# Side-chain choices for a minibinder against a bacterial tRNA-specific adenosine deaminase

This site on a bacterial tRNA-specific adenosine deaminase posed a mixed chemical problem. One helix presented leucines and a phenylalanine beside arginines and small hydroxyl-bearing residues, while nearby loops added more nonpolar surface and charges of both signs. A binder had to cover the greasy parts while offering partners to any polar groups it shielded from water.

The target sequence: MSYPQNNSQITNIDSIDHEYWMQQAILQAKEAEKLGEVPIGAIIVRGDDVVAKGFNLREQTMDPTAHAEMIAIRDASQQLDAWRLLECRLYVTLEPCPMCAGAIVQARVPQVIYGTTDPKAGCAGTLMNLLQEPRFNHRTEVIPNVLQEECSLLLTTFFRKLRNKL

The starting binder, a helical design of 67 residues: DEEQFARLLNYFVENGLLDGFSDDEQGYLYYDFYEEFKAYPGELSDEEFIEIFKEIVAEFIKQRDAQ

Computed backbone of the complex, before any changes:
């Protein structure tokens, strides 16, 4: 009656507390905010280990590719000594843009969890879905809208503070 | 510059041009405005940016209504 089949199915499905990990991506977004960057943050997790972190650094580095996801992916590849990020989950506070979605596919990331949608550049379901494009040779599972309100408030709060500096 | 951007945001708030958008939607619009503003820092007048930002609002409404 308590056969392992039930335990395996339970453990194999939705045992991961994605909100817990998204909170850590939010902490990375707050690091970007401390530098005056748009507050976007990411982490890469394998099992129960955070293997990489990233936050938006475009203005500080003058690098148009210095998005939270790109920094986290490059760091994870170095930490794992691998260009394929197998068994990894990427948590990011804002839906990936076309560049980052492409990098996620290239890195063979199995799963992406994002906080809030990007109506202008979102390529994980809003404008298009590069992570589930059937013509590509890899598809990444997408879990949207995890801590969506908190992730959206990061952006709103940041720009309201900029408005009030006058 | 930062002061210009703040002035532009206040113009939109003070003239009710963001009325009827939720907090989430306003956050998205602010981000779109910022991205476009950063493409032309100090190169356009307030009036020129206001027209660009109004086009951003109109496109946002169109995309939202199409979804």
């Amino acid at each position: 009656m308590s056969y392992p089949q039930n335990n395996s199915q339970i453990t194999n499905i939705d045992s991961i507390d994605h909100e817990y990990w998204m909170q850590q991506a939010i902490l990375q977004a707050k690091e970007a905010e401390k530098l005056g960057e748009v507050p976007i943050g990411a982490i890469i997790v394998r099992g129960d280990d955070v293997v990489a972190k990233g936050f938006n650094l475009r203005e500080q580095t003058m690098d148009p590719t210095a998005h939270a996801e790109m920094i986290a992916i490059r760091d994870a590849s170095q930490q794992l000594d691998a260009w394929r990020l197998l068994e990894c989950r990427l948590y990011v506070t804002l839906e990936p843009c076309p560049m980052c979605a492409g990098a996620i596919v290239q890195a063979r990331v199995p799963q992406v969890i994002y906080g809030t949608t990007d109506p202008k550049a979102g390529c994980a379901g809003t404008l298009m879905n590069l992570l589930q494009e059937p013509r590509f040779n890899h598809r990444t599972e997408v879990i949207p809208n995890v801590l969506q309100e908190e992730c959206s408030l990061l952006l709103t709060t940041f720009f309201r503070k900029l408005r009030n500096k006058l | 510059d930062e002061e210009q951007f703040a002035r532009l945001l206040n113009y939109f708030v003070e003239n009710g041009l963001l009325d009827g958008f939720s907090d989430d939607e306003q956050g998205y619009l602010y981000y779109d405005f910022y991205e476009e503003f950063k493409a032309y820092p100090g190169e356009l007048s307030d009036e020129e940016f206001i027209e660009i930002f109004k086009e951003i609002v109109a496109e946002f409404i169109k995309q939202r209504d199409a979804q």

All structures and outcomes here are computed predictions, plausible but untested by experiment. Each trial mutated the reference, meaning the best binder so far, and was compared with it.

## 1. Ala6Phe

Ala6Phe was predicted to be deleterious. In the binder's first helix, Ala6 had rested against target Arg163 and Leu166. The variant could not be placed reliably on the target, so its contacts were unknown, though a phenyl ring may have been too large for a space that suited a methyl group.

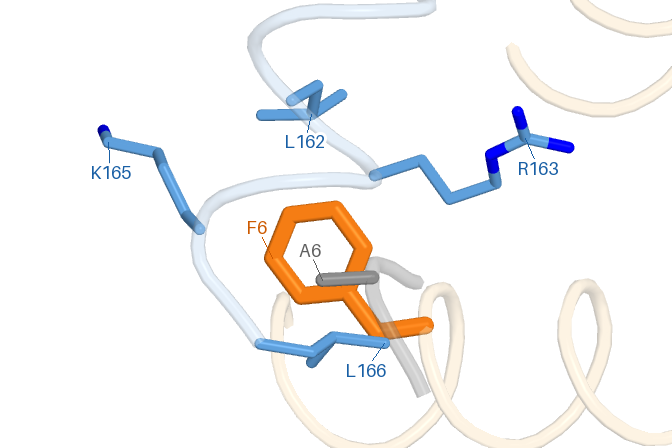
Ala6Phe, with the old side chain in gray, the new in orange, and target Leu162, Arg163, Lys165 and Leu166 in blue. Only one of the repeated predictions is pictured each time, with dashes for its possible hydrogen bonds; the discussion ignores those that don't recur across predictions.

## 2. Tyr31Leu

Tyr31Leu was predicted to be neutral, and the reference stayed unchanged. From the binder's second helix, tyrosine had reached target Val38, Leu94 and Phe159. Leucine kept Val38 and Phe159 but lost Leu94, suggesting that this hydrophobic patch did not strictly require an aromatic ring.

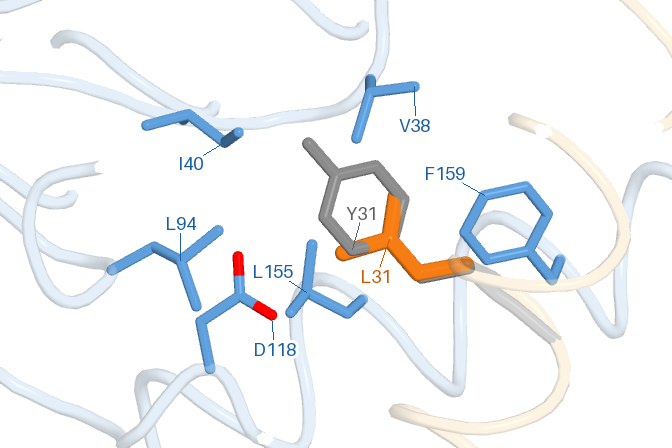
Tyr31Leu among target Val38, Leu94 and Phe159.

## 3. Tyr31Met

Tyr31Met scored below the reference. Tyrosine's packing against target Val38, Leu94 and Phe159 gave way to an uncertain binding mode. Since leucine had been tolerated, hydrophobicity alone seemed insufficient. Flexible, unbranched methionine may have supplied a less definite shape.

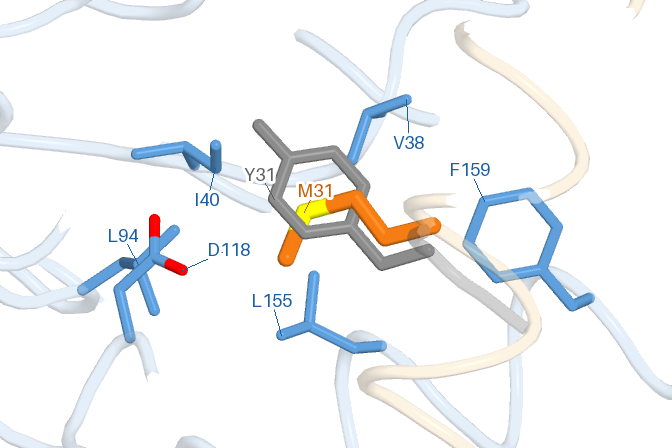
Tyr31Met with target Val38, Ile40, Leu94 and Phe159.

## 4. Ala6Glu/Asp24Phe

Ala6Glu/Asp24Phe was a poorer predicted binder. Binder Ala6 had touched target Arg163 and Leu166, and Asp24, in the binder's second helix, had hydrogen-bonded to target Ser152. No dependable arrangement emerged for the variant. Both mutations added bulk at the interface, but their effects could not be separated.

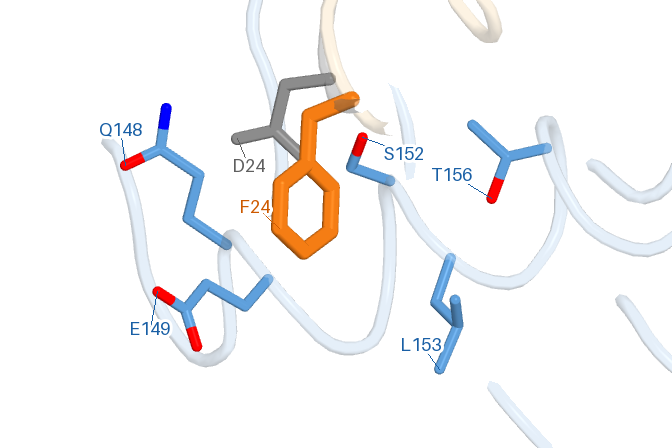
Asp24Phe near target Glu149, Ser152, Leu153 and Thr156.

## 5. Glu3Arg/Asp23Leu

Together, Glu3Arg/Asp23Leu were expected to hurt. Binder Glu3 had only grazed target Leu166, whereas binder Asp23 had made a salt bridge with target Arg160 and a backbone hydrogen bond to target Thr156. The variant's placement was uncertain. Removing acids and adding a positive charge near an arginine-bearing helix was plausibly unfavorable, although neither mutation was tested alone.

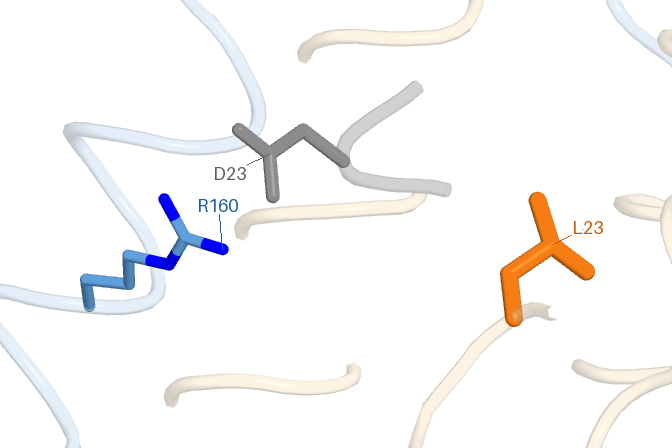
Asp23Leu, overlaid on the reference pose, beside target Arg160.

## 6. Gly27Asp

Gly27Asp was predicted to be damaging. Gly27, in the binder's second helix, had made only faint contact with target Thr156, and the mutant gave no trustworthy complex. Glycine lets helices approach closely, so the aspartate may simply have lacked room.

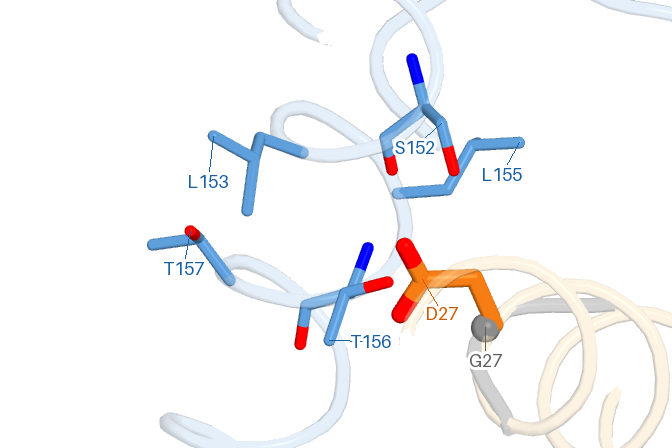
Gly27Asp, superimposed on the reference pose, with target Ser152, Leu155 and Thr156.

## 7. Arg7Gly/Tyr30Ile

The Arg7Gly/Tyr30Ile variant scored below the reference. Binder Arg7 had brushed target Leu166, while binder Tyr30 had lain against target Phe159 and hydrogen-bonded to target Arg163. The new contacts could not be established. Isoleucine lacks tyrosine's ring and hydroxyl, and glycine tends to destabilize helices, so either mutation could have contributed.

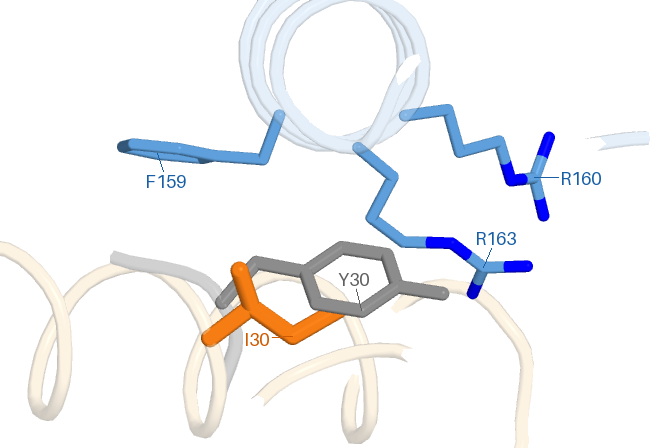
Tyr30Ile facing target Phe159, Arg160 and Arg163.

## 8. Asp24Ala

Asp24Ala was a far better predicted binder and became the reference. Aspartate's hydrogen bond to target Ser152 disappeared, leaving alanine in light contact with target Ser152, Leu153 and Thr156. Elsewhere, binder Gly27 gained a backbone hydrogen bond to target Thr156, while binder Glu2 lost its salt bridge with target Lys165 and binder Tyr34 lost contact with target Leu162.

A small, helix-favoring residue probably let the helices settle together without the cost of stripping water from a carboxylate. A side chain can make a hydrogen bond and still suit its position poorly.

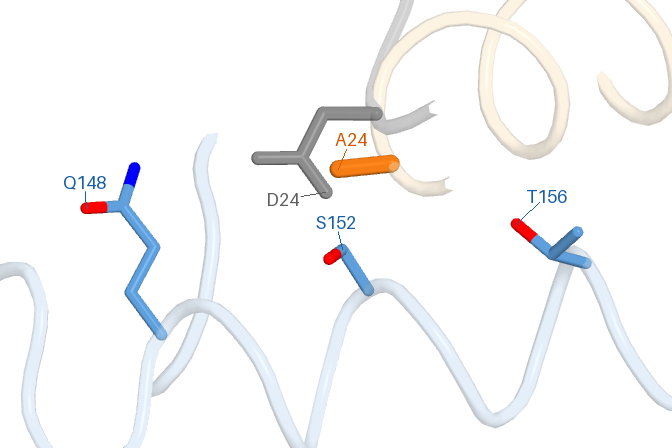
Asp24Ala opposite target Gln148, Ser152 and Thr156.

## 9. Ala24Ile/Glu35Val

Ala24Ile/Glu35Val scored far below the new reference. Isoleucine pressed against target Glu149 and Ser152, and binder Tyr28 gained a hydrogen bond and packing with target Thr117. Valine, however, gave up glutamate's salt bridge with target Arg58 and found no lasting partner. Extra bulk, the lost charge pair or the weaker helix preference of beta-branched residues could each have mattered.

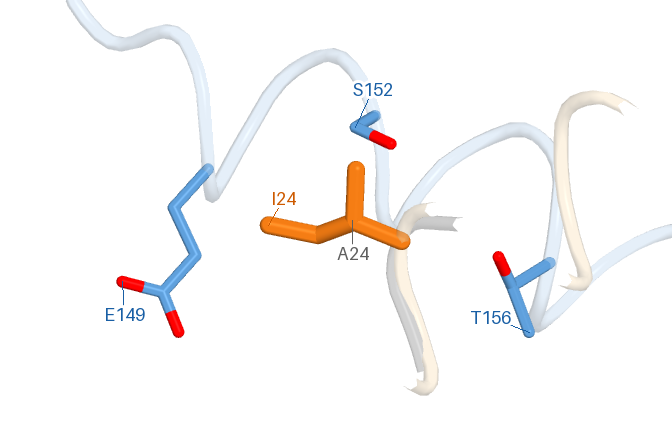
Ala24Ile alongside target Glu149, Ser152 and Thr156.

## 10. Phe60Met

Phe60Met was predicted to be strongly deleterious. From the binder's third helix, phenylalanine had covered target Pro119, whereas methionine made no persistent contact. Binder Tyr30 also lost its hydrogen bond to target Arg163, although binder Asn10 gained one. Binder Asp32 lost a salt bridge with target Lys120 and lay near the like-charged target Asp118. Aromatic rings pair well with proline, and this one may have steadied the wider interface.

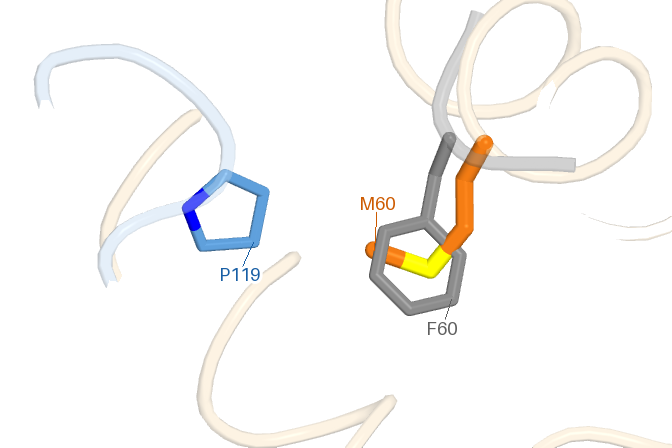
Phe60Met next to target Pro119.

## 11. Ala24Leu

Ala24Leu was expected to hurt greatly. Where alanine had scarcely touched the surface, leucine met target Gln148, Glu149 and Ser152 and made a backbone hydrogen bond to that serine. These added contacts did not explain the decline. This single mutation did support a preference for a small residue at binder position 24, perhaps because larger ones disturbed how the helices met.

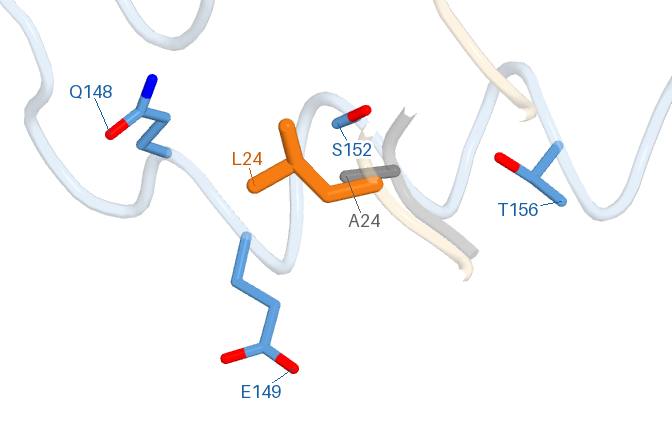
Ala24Leu with target Gln148, Glu149, Ser152 and Thr156.

## 12. Gln26Glu

Gln26Glu was predicted to be beneficial and joined Asp24Ala in the reference. Glutamine, in the binder's second helix, had hydrogen-bonded to target Arg160. Glutamate formed salt bridges with both target Arg160 and Arg163. Because the side chains are nearly the same shape, charge complementarity was the likely cause. Meanwhile, binder Glu2 regained its bridge to target Lys165, and binder Glu36 lost its bridge to target Lys120.

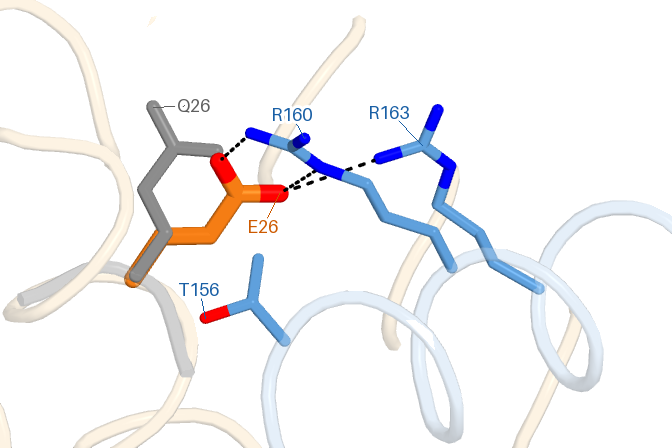
Gln26Glu near target Thr156, Arg160 and Arg163.

## 13. Glu26Thr

With Glu26Thr, the design became a far poorer predicted binder. The bridges to target Arg160 and Arg163 vanished, and threonine held no stable contact, although binder Glu36 paired again with target Lys120. Short and uncharged, threonine apparently offered neither glutamine's reach nor glutamate's attraction.

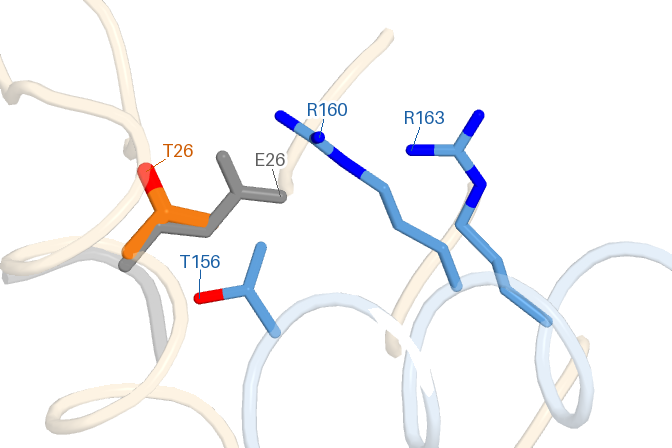
Glu26Thr opposite target Thr156, Arg160 and Arg163.

## 14. Asn10Tyr

Asn10Tyr was predicted to be highly damaging. In the binder's first helix, asparagine had nestled against target Arg163 and hydrogen-bonded to its backbone. The variant had no well-defined position on the target. A backbone partner demands precise geometry, which a long aromatic side chain probably could not reproduce.

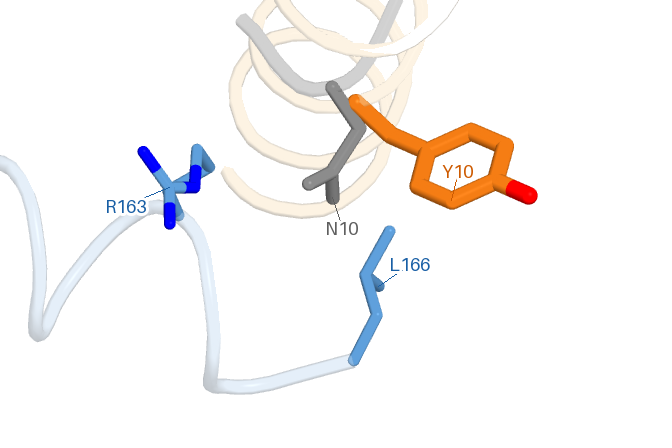
Asn10Tyr, overlaid on the reference pose, with target Arg163 and Leu166.

## 15. Lys38Trp

Lys38Trp scored below the reference. Lysine, in the binder's second helix, had formed a salt bridge with target Glu59, while tryptophan engaged nothing consistently. Binder Glu36 recovered its bridge to target Lys120, but that seemingly did not offset trading a matched charge for an unused ring.

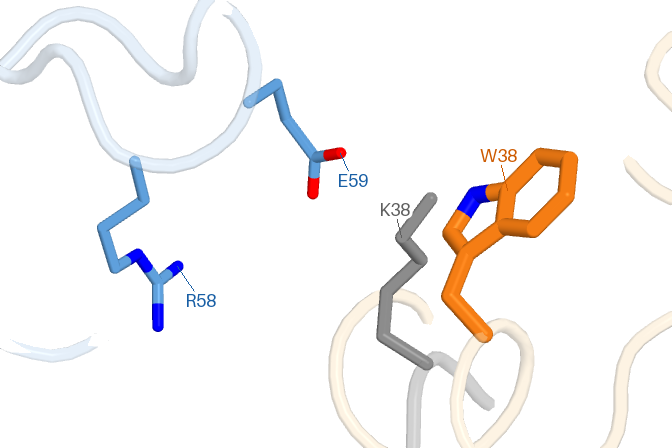
Lys38Trp beside target Arg58 and Glu59.

## 16. Glu26Gln/Tyr31Trp

The pair Glu26Gln/Tyr31Trp was predicted to be deleterious. Tryptophan retained target Val38, Leu94 and Phe159 and added Ile40 and Leu155, while binder Tyr28 gained contacts with target Thr117 and Leu155. Glutamine replaced the arginine salt bridges with a hydrogen bond to target Arg160, and binder Glu2 lost its bridge to target Lys165. Undoing Gln26Glu could have accounted for the decline, leaving tryptophan's own effect unresolved.

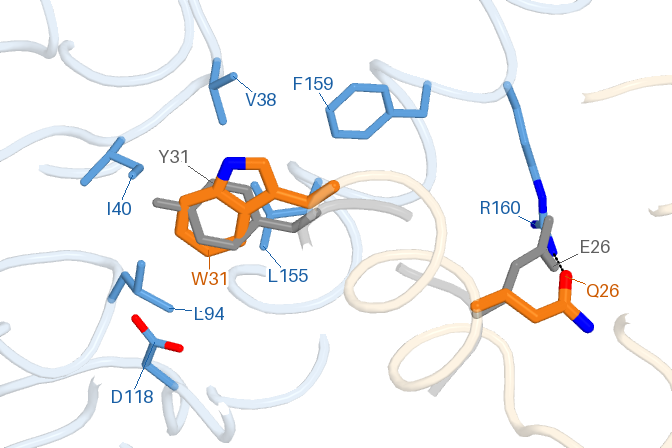
Glu26Gln/Tyr31Trp with target Val38, Ile40, Leu94, Leu155, Phe159 and Arg160.

## 17. Tyr28Gln/Asp32Ala

Tyr28Gln/Asp32Ala was predicted to be advantageous, and both second-helix mutations were kept. Tyrosine had hydrogen-bonded to target Thr116 and touched target Pro119 and Ser152. Glutamine kept the Thr116 and Pro119 contacts and added hydrogen bonds to the side chain and backbone of target Thr117. Alanine still leaned on target Lys120, without aspartate's salt bridge. Elsewhere, binder Ala24 gained a backbone hydrogen bond to target Ser152, binder Glu26 met target Thr156, and binder Tyr31 reached target Ile40.

The slimmer amide may have fitted the polar loop better, and alanine may have avoided repulsion from target Asp118. Neither mutation could be credited alone.

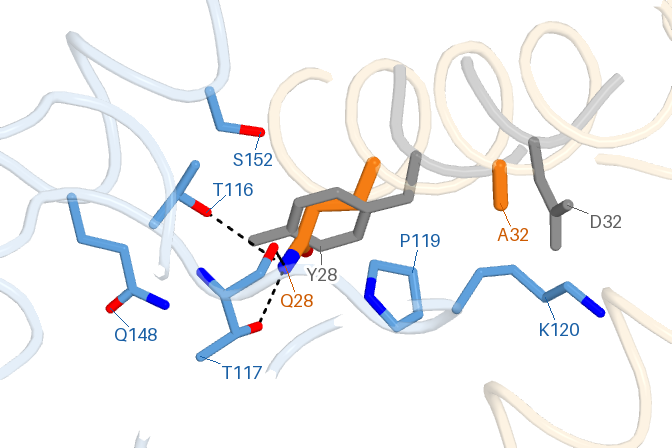
Tyr28Gln/Asp32Ala beside target Thr116, Thr117, Pro119 and Lys120.

## What the predictions favored

The best design carried Asp24Ala/Gln26Glu/Tyr28Gln/Asp32Ala and was a far better predicted binder than the start, with a confidently modelled interface.

Its sequence: DEEQFARLLNYFVENGLLDGFSDAEEGQLYYAFYEEFKAYPGELSDEEFIEIFKEIVAEFIKQRDAQ

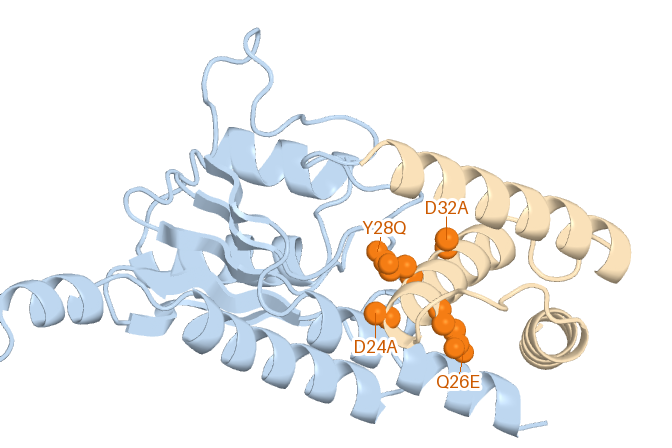
The final complex, with the target in pale blue, the binder in pale orange and side chains differing from the start as orange spheres.

The binder's second helix carried most of the interface. Opposite target Ser152 and Thr156, the predictions favored small residues, binder Ala24 and Gly27. Near target Arg160 and Arg163, they favored a long acidic side chain at binder position 26, accompanied by binder Asp23, Asn10 and Tyr30, with a compact Ala6 nearby.

The target's Val38, Leu94 and Phe159 patch accepted tyrosine or leucine at binder position 31. Along the target loop from Thr116 to Lys120, the preferred binder residues were aromatic Phe60 and the combination of Gln28 with Ala32. Binder Glu35 and Lys38 supplied matching charges for target Arg58 and Glu59.

The predictions argued against bulk at binder positions 6, 10 and 24, aspartate at 24 or 27, methionine at 31 or 60, and giving up the charges at 26 or 38. Extra contacts alone were a poor guide: predicted binding tracked more closely with how well each side chain's size, shape and charge suited its surroundings.